# Nanobody swaps against Protein apl

The target was Protein apl: MASEIAIIKVPAPIVTLQQFAELEGVSERTAYRWTTGDNPCVPIEPRTIRKGCKKAGGPIRIYYARWKEEQLRKALGHSRFQLVIGA

Starting nanobody, numbered sequentially along the chain: EVQLVESGGGLVQAGESLRLSCAASGSTSGIQVMGWYRQPPGKQREGVAAIILEEQLSYAESVKGRFAISKANAKNTVYLQMNSLRPEDTAVYYCKVLKGIDFYWGQGTQVTVSS

Computed backbone of the complex, before any changes:
Amino acid sequence: MASEIAIIKVPAPIVTLQQFAELEGVSERTAYRWTTGDNPCVPIEPRTIRKGCKKAGGPIRIYYARWKEEQLRKALGHSRFQLVIGA
Amino acid sequence: EVQLVESGGGLVQAGESLRLSCAASGSTSGIQVMGWYRQPPGKQREGVAAIILEEQLSYAESVKGRFAISKANAKNTVYLQMNSLRPEDTAVYYCKVLKGIDFYWGQGTQVTVSS
Repeated sequence: MASEIAIIKVPAPIVTLQQFAELEGVSERTAYRWTTGDNPCVPIEPRTIRKGCKKAGGPIRIYYARWKEEQLRKALGHSRFQLVIGA
Repeated sequence: EVQLVESGGGLVQAGESLRLSCAASGSTSGIQVMGWYRQPPGKQREGVAAIILEEQLSYAESVKGRFAISKANAKNTVYLQMNSLRPEDTAVYYCKVLKGIDFYWGQGTQVTVSS
């Protein structure tokens, strides 16, 4: 009653692929497809492509707070909520 | 792959109450948002109420204090208790679900509030 907006806590602004899968309740295979598949829809930090390689290497790190805010805005139809970083 | 079934709409007089239900079936694990939108006659669809991450509640300002959203823990069913109804609450009410990156809508249920 006192608060007019929802407060949504996320653990970090950037998370690993495994953390993302756990947070979103999906398999790591699904998380991989959403970040690095043919039509990625979850934004990640750019990764290094080594000379002679066609694919980027290194760990997948996801812009989680940015992505989650976008998903919630779409789901609610408004921006009257606040994401807060931390445990 | 999620199916949504709304029920509970109807015709009531101003000041009365209605309770809407939305049951989700199919692949329902991983649902993150369940909620209600409405489309008044001649207007765009607008958000009404939602349960976010099974804990946080969100309400449109125009219904705050009159409407209450709740969820049955075992059933993937969300309820909208609508009290003190006004003619301006007349609309088609839609259930909406976010699962992963996908959004699902119900077919809608008509609520009509006469003076």

All structures and binding effects described here came from prediction rather than measurement.

## CDR2 and CDR3

Trial 1 tested Q56E in CDR2, which neither helped nor hurt predicted binding. It traded an amide for a similarly sized acid, but neither version settled reliably on the target. The starting design stayed the parent, the best design so far.

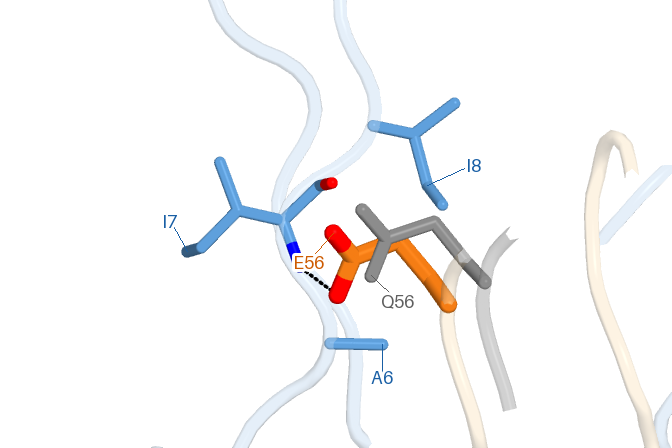
Q56E near target Ala6, Ile7 and Ile8, with the old side chain in gray, the new one in orange and target residues in blue. Only one of the repeated predictions is pictured each time, with dashes for its possible hydrogen bonds; the text counts only contacts that most of the models share.

Trial 2 combined I52A and S58E in CDR2 with F103D in CDR3, and made a poorer predicted binder than the parent. It removed hydrophobic bulk and added negative charge, but with no dependable pose, no swap could be singled out.

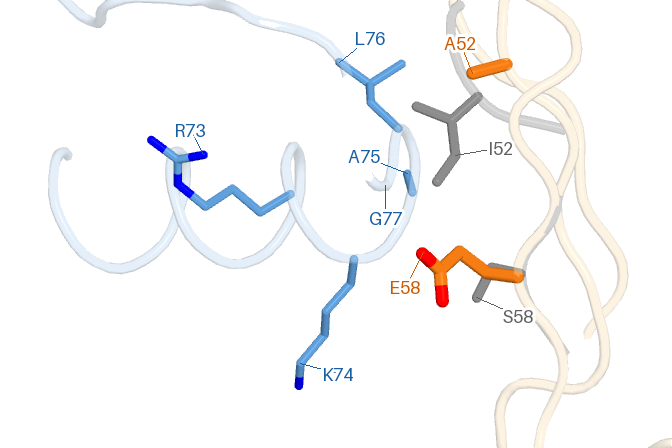
S58E and I52A with target residues Arg73 to Gly77, the old binder laid onto the new pose.

In trial 3, Y59L in CDR2 with I101R in CDR3 was a likely setback. An aromatic ring was lost and a hydrophobic side chain became charged. The binding mode stayed uncertain, so contacts offered no explanation.

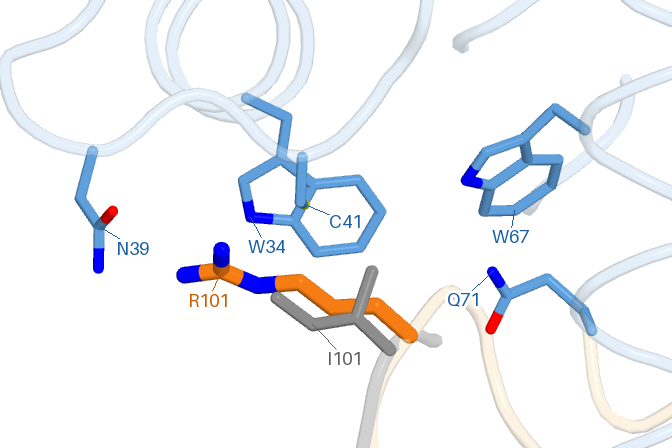
I101R near target Trp34, Cys41, Trp67 and Gln71.

In trial 4, Q56M left the predicted hold on the target looser. Methionine lacks glutamine's hydrogen-bonding amide, though there was still no trustworthy interface in which to check that idea.

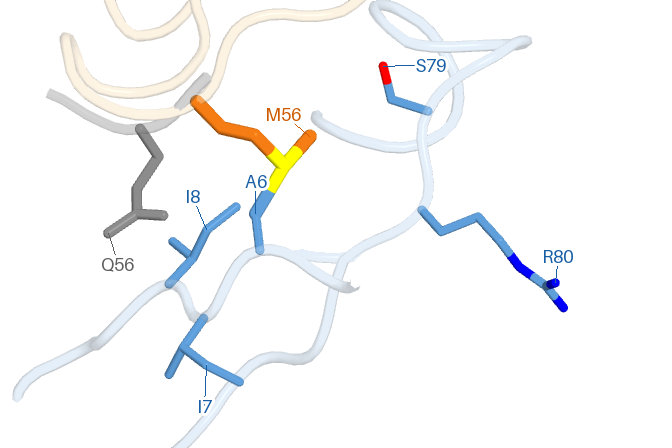
Q56M near target Ala6, Ile7, Ile8 and Arg80.

With G100Y in CDR3, trial 5 plausibly bound worse, according to the model. A large ring replaced flexible glycine, and the nanobody still found no definite placement.

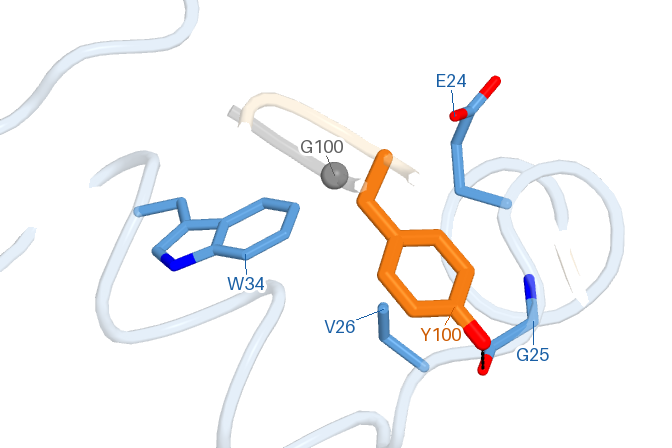
G100Y near target Glu24, Val26 and Trp34.

Trial 6 tested I52V in CDR2 with L98F and F103Y in CDR3, which together hurt predicted binding. These fairly conservative swaps also left the pose unresolved and the cause unclear. The starting design remained the parent.

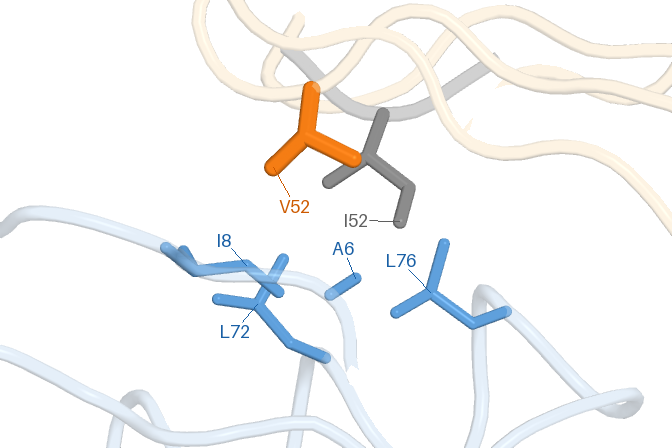
I52V near target Ala6, Ile8, Leu72 and Leu76.

In trial 7, G100V made a better predicted binder and became the parent. The complex now had a well-defined pose, with the binder's Val100 resting against target Glu24, Trp34 and Trp67 and its backbone hydrogen-bonding to target Gln71. I would infer that valine supplied nonpolar surface that glycine lacked, in a space that suited tyrosine poorly. Its branching may also have steadied the loop.

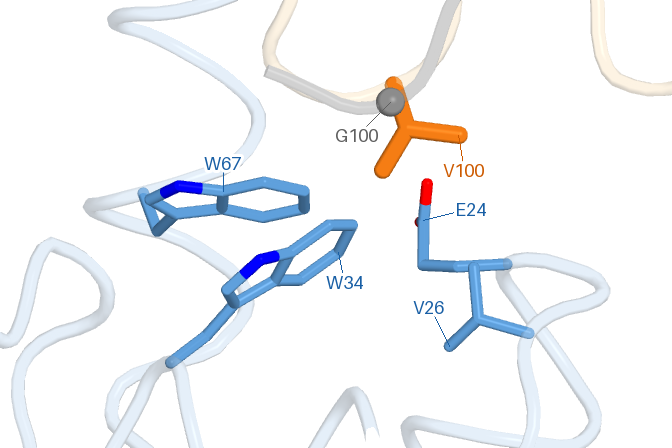
G100V near target Glu24, Val26, Trp34 and Trp67.

## Polar positions in CDR1 and CDR2

In trial 8, Q32S in CDR1 with Q56R was likely a major setback. The parent's Gln32 had hydrogen-bonded to target Glu24 and Lys68, while its Gln56 lay against target Ala6 and Ile7 and bonded to the Ile7 backbone. The variant lost its defined pose. Serine may have been too short, or arginine too bulky and charged, but the two were not separated.

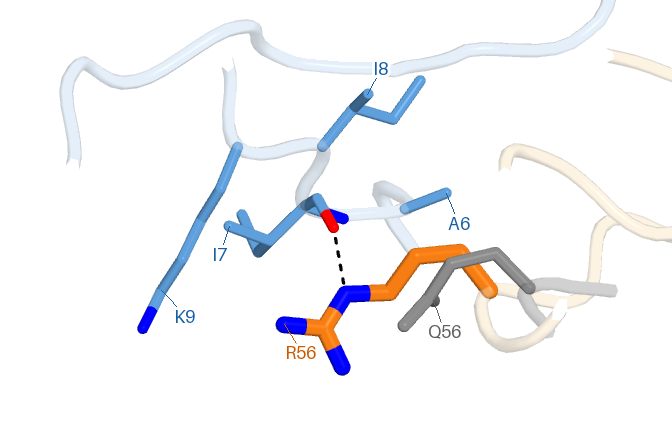
Q56R near target Ala6, Ile7, Ile8 and Lys9.

In trial 9, S58D tightened the modelled hold and was carried forward. The binder's Ser58 had hydrogen-bonded to target His78. Asp58 kept that bond and added contact with target Leu76, so a slightly larger acceptor seemed to fill the site better. The longer glutamate in trial 2 had come with other swaps and was no fair comparison.

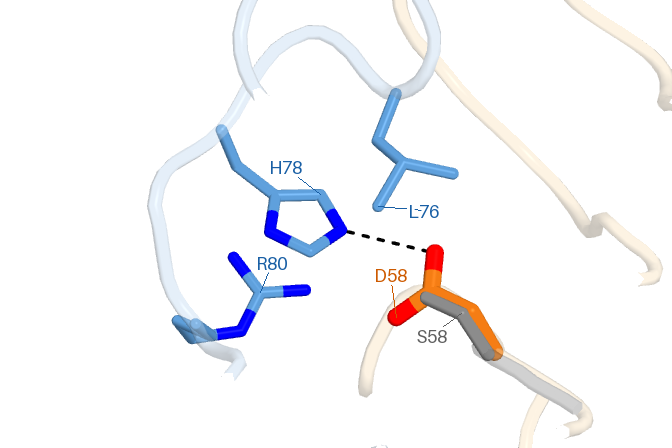
S58D near target Leu76, His78 and Arg80.

## Nonpolar contacts and a CDR2 acid

With V100A and I101V, trial 10 plausibly bound far worse in the model. The parent's Val100 and Ile101 had both leaned on target Trp34 and Trp67, and trimming them left no reliable pose. Lost packing against those rings was the probable cause, though neither swap was tested alone.

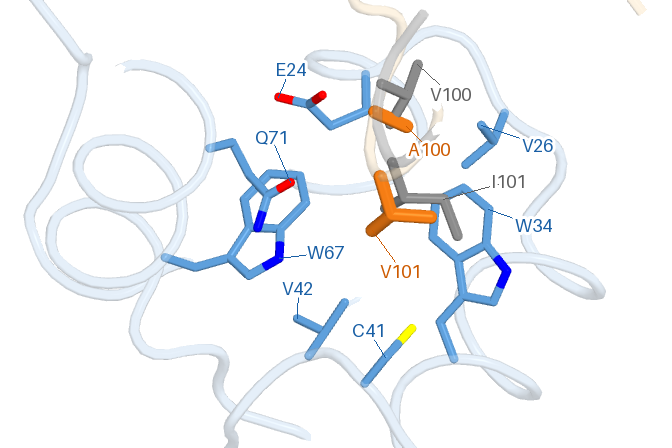
V100A and I101V near target Glu24, Val26, Trp34 and Trp67.

Trial 11 tested E55D in CDR2, which made no real difference to predicted binding. Neither acid made lasting contact with the target, so shortening the side chain presumably mattered little. The parent was unchanged.

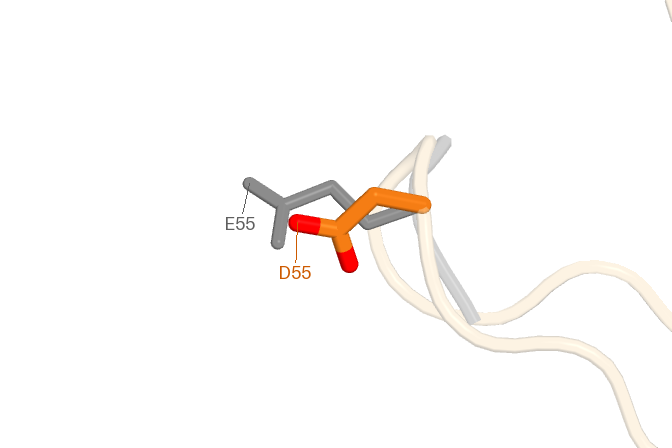
E55D, with no target residue close enough to be drawn.

Trial 12 combined V33T in CDR1 with Y59F and I101L, and made a much poorer predicted binder. In the parent, Val33 had touched target Ala75, Tyr59 had only grazed target Arg80, and Ile101 had sat against target Trp34 and Trp67. The pose became uncertain. Threonine's polarity or leucine's different branching could have disturbed the packing, and the lost tyrosine hydroxyl could not be ruled out.

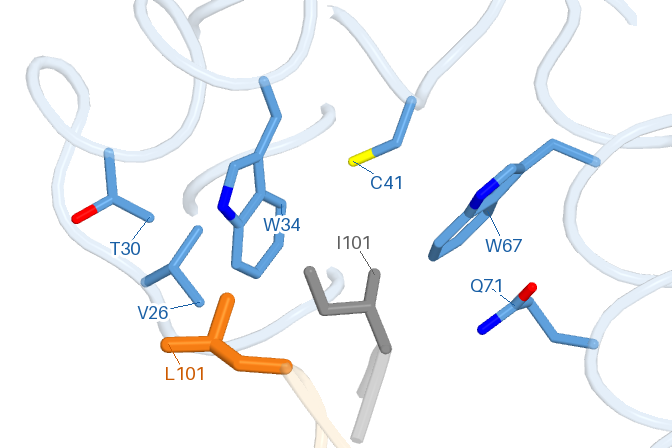
I101L near target Val26, Trp34, Cys41 and Trp67, the variant laid onto the earlier design's pose.

## The Glu24 region and the target's N-terminal stretch

In trial 13, Q32K with L53E and E55D in CDR2 was a likely improvement, and all three entered the parent. The binder's Gln32 had hydrogen-bonded to target Glu24 and Lys68, whereas Lys32 lay along Glu24 and bonded to its backbone. The binder's Leu53 had only brushed target Ile8, but Glu53 formed a salt bridge with target Lys68, at the cost of sitting near the like-charged Glu24.

Asp55 still made no lasting contact and had been neutral alone. That pointed to positions 32 and 53, without showing which mattered more.

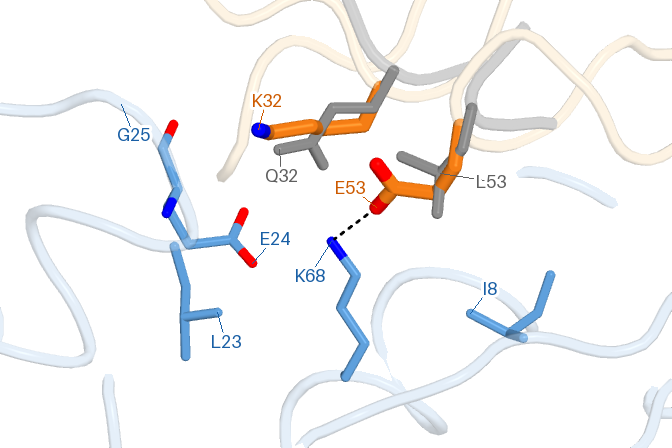
Q32K and L53E near target Ile8, Leu23, Glu24 and Lys68.

In trial 14, I52F left the predicted hold much looser. The parent's Ile52 had nestled against target Ile8 and Leu76, and with phenylalanine no convincing pose remained. The ring was probably too large or the wrong shape for that spot. Alanine and valine had also appeared in poorer designs, but only alongside other swaps.

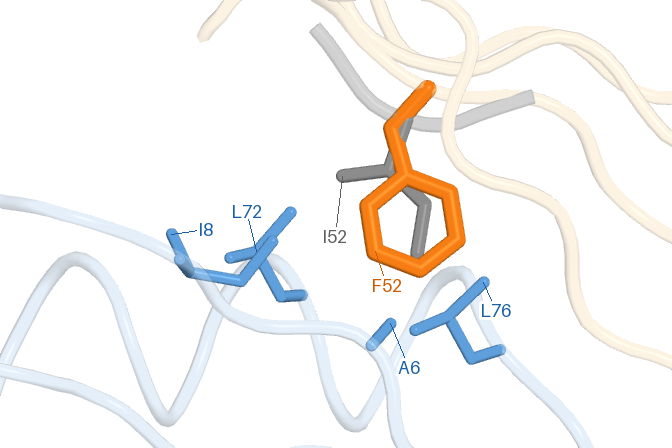
I52F near target Ala6, Ile8, Leu72 and Leu76.

With G30S and M34W in CDR1, trial 15 plausibly bound better in the model, and both were carried forward. The binder's Gly30 had hardly reached target Glu24, while Ser30 hydrogen-bonded to the backbone of target Glu24 and Gly25. Binder position 34 made no lasting target contact as methionine or tryptophan, and the binder's Gln56 lost contact with target Ile8. Serine's bonding was the visible gain, but tryptophan could have helped indirectly by shaping the loop.

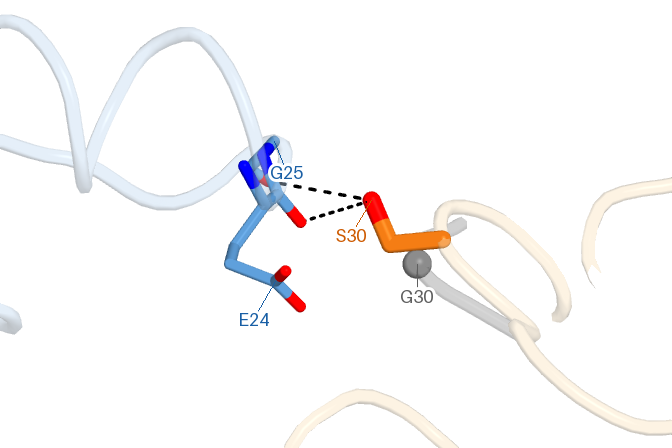
G30S near target Glu24 and Gly25.

## Contacts across the three loops

Trial 16 tested V33I with Q56I, which sharply hurt predicted binding. The binder's Ile33 kept valine's contact with target Ala75 and added target Leu72. Its Ile56 touched target Ala6 and Ile8, but gave up glutamine's packing and backbone hydrogen bond at Ile7. Elsewhere, binder Glu61 gained a salt bridge with target Arg80, while binder Lys64 came close to that same positive charge. The lost hydrogen bond, crowding at position 33 or this repulsion may have outweighed the new contacts, and the parent was kept.

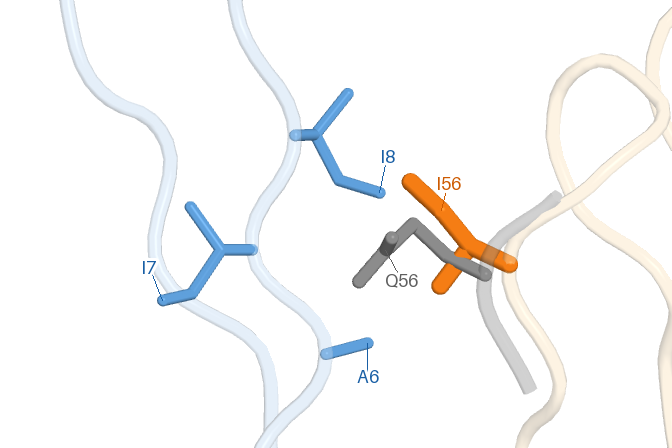
Q56I near target Ala6, Ile7 and Ile8.

Trial 17 combined K32Q, V100H and I101T, and made a far poorer predicted binder than the parent. The parent's Lys32 had bonded to the backbone of target Leu23 and Glu24. Its Val100 had packed against target Glu24, Val26, Trp34 and Trp67, with Ile101 sharing the tryptophans. The variant had no dependable pose. Since Gln32 had supported a pose earlier, I would suspect the more polar CDR3 residues, though this trial did not isolate them.

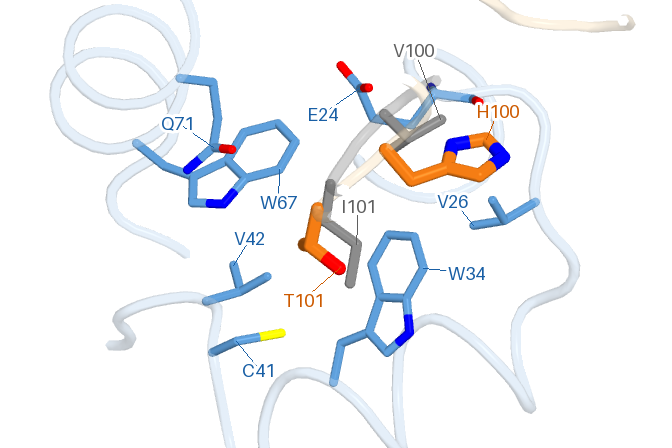
V100H and I101T near target Glu24, Val26, Trp34 and Trp67.

## The whole interface

The best design came from trial 15 and carried G30S, Q32K, M34W, L53E, E55D, S58D and G100V. It had a confidently modelled interface and far better predicted binding than the start.

Final sequence: EVQLVESGGGLVQAGESLRLSCAASGSTSSIKVWGWYRQPPGKQREGVAAIIEEDQLDYAESVKGRFAISKANAKNTVYLQMNSLRPEDTAVYYCKVLKVIDFYWGQGTQVTVSS

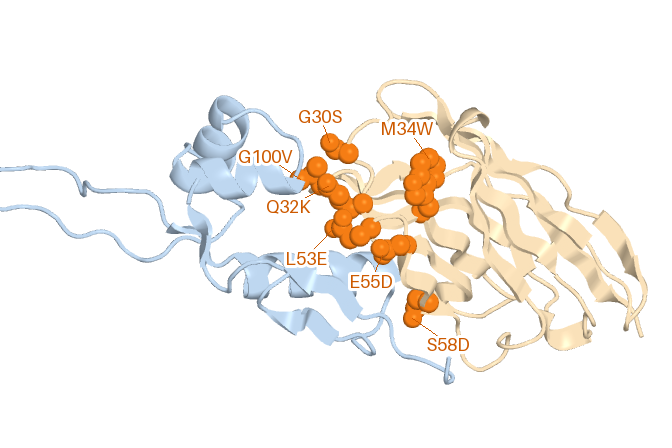
The final complex, with the target in pale blue, the binder in pale orange and side chains that differ from the start as orange spheres.

The predictions favored branched nonpolar side chains, binder Val100 and Ile101, against target Trp34 and Trp67, and Ile52 against target Ile8 and Leu76. The binder's Val33, Leu98 and Phe103 covered target Ala75, and its Tyr37 and Lys96 bonded to the backbone of target Lys74 to Leu76.

Around that packing, they favored well-placed polar groups: binder Ser30 and Lys32 for the backbone around target Glu24, Glu53 for target Lys68, Gln56 for the target's Ile7 backbone, and Asp58 for target His78. Either acid served at binder position 55.

The clearest things to avoid in the models were phenylalanine at binder position 52 and, in the starting background, tyrosine at 100 or methionine at 56. Shrinking positions 100 and 101, making them polar, or replacing Gln56 with arginine or isoleucine also looked unfavorable, although that evidence came from combined swaps.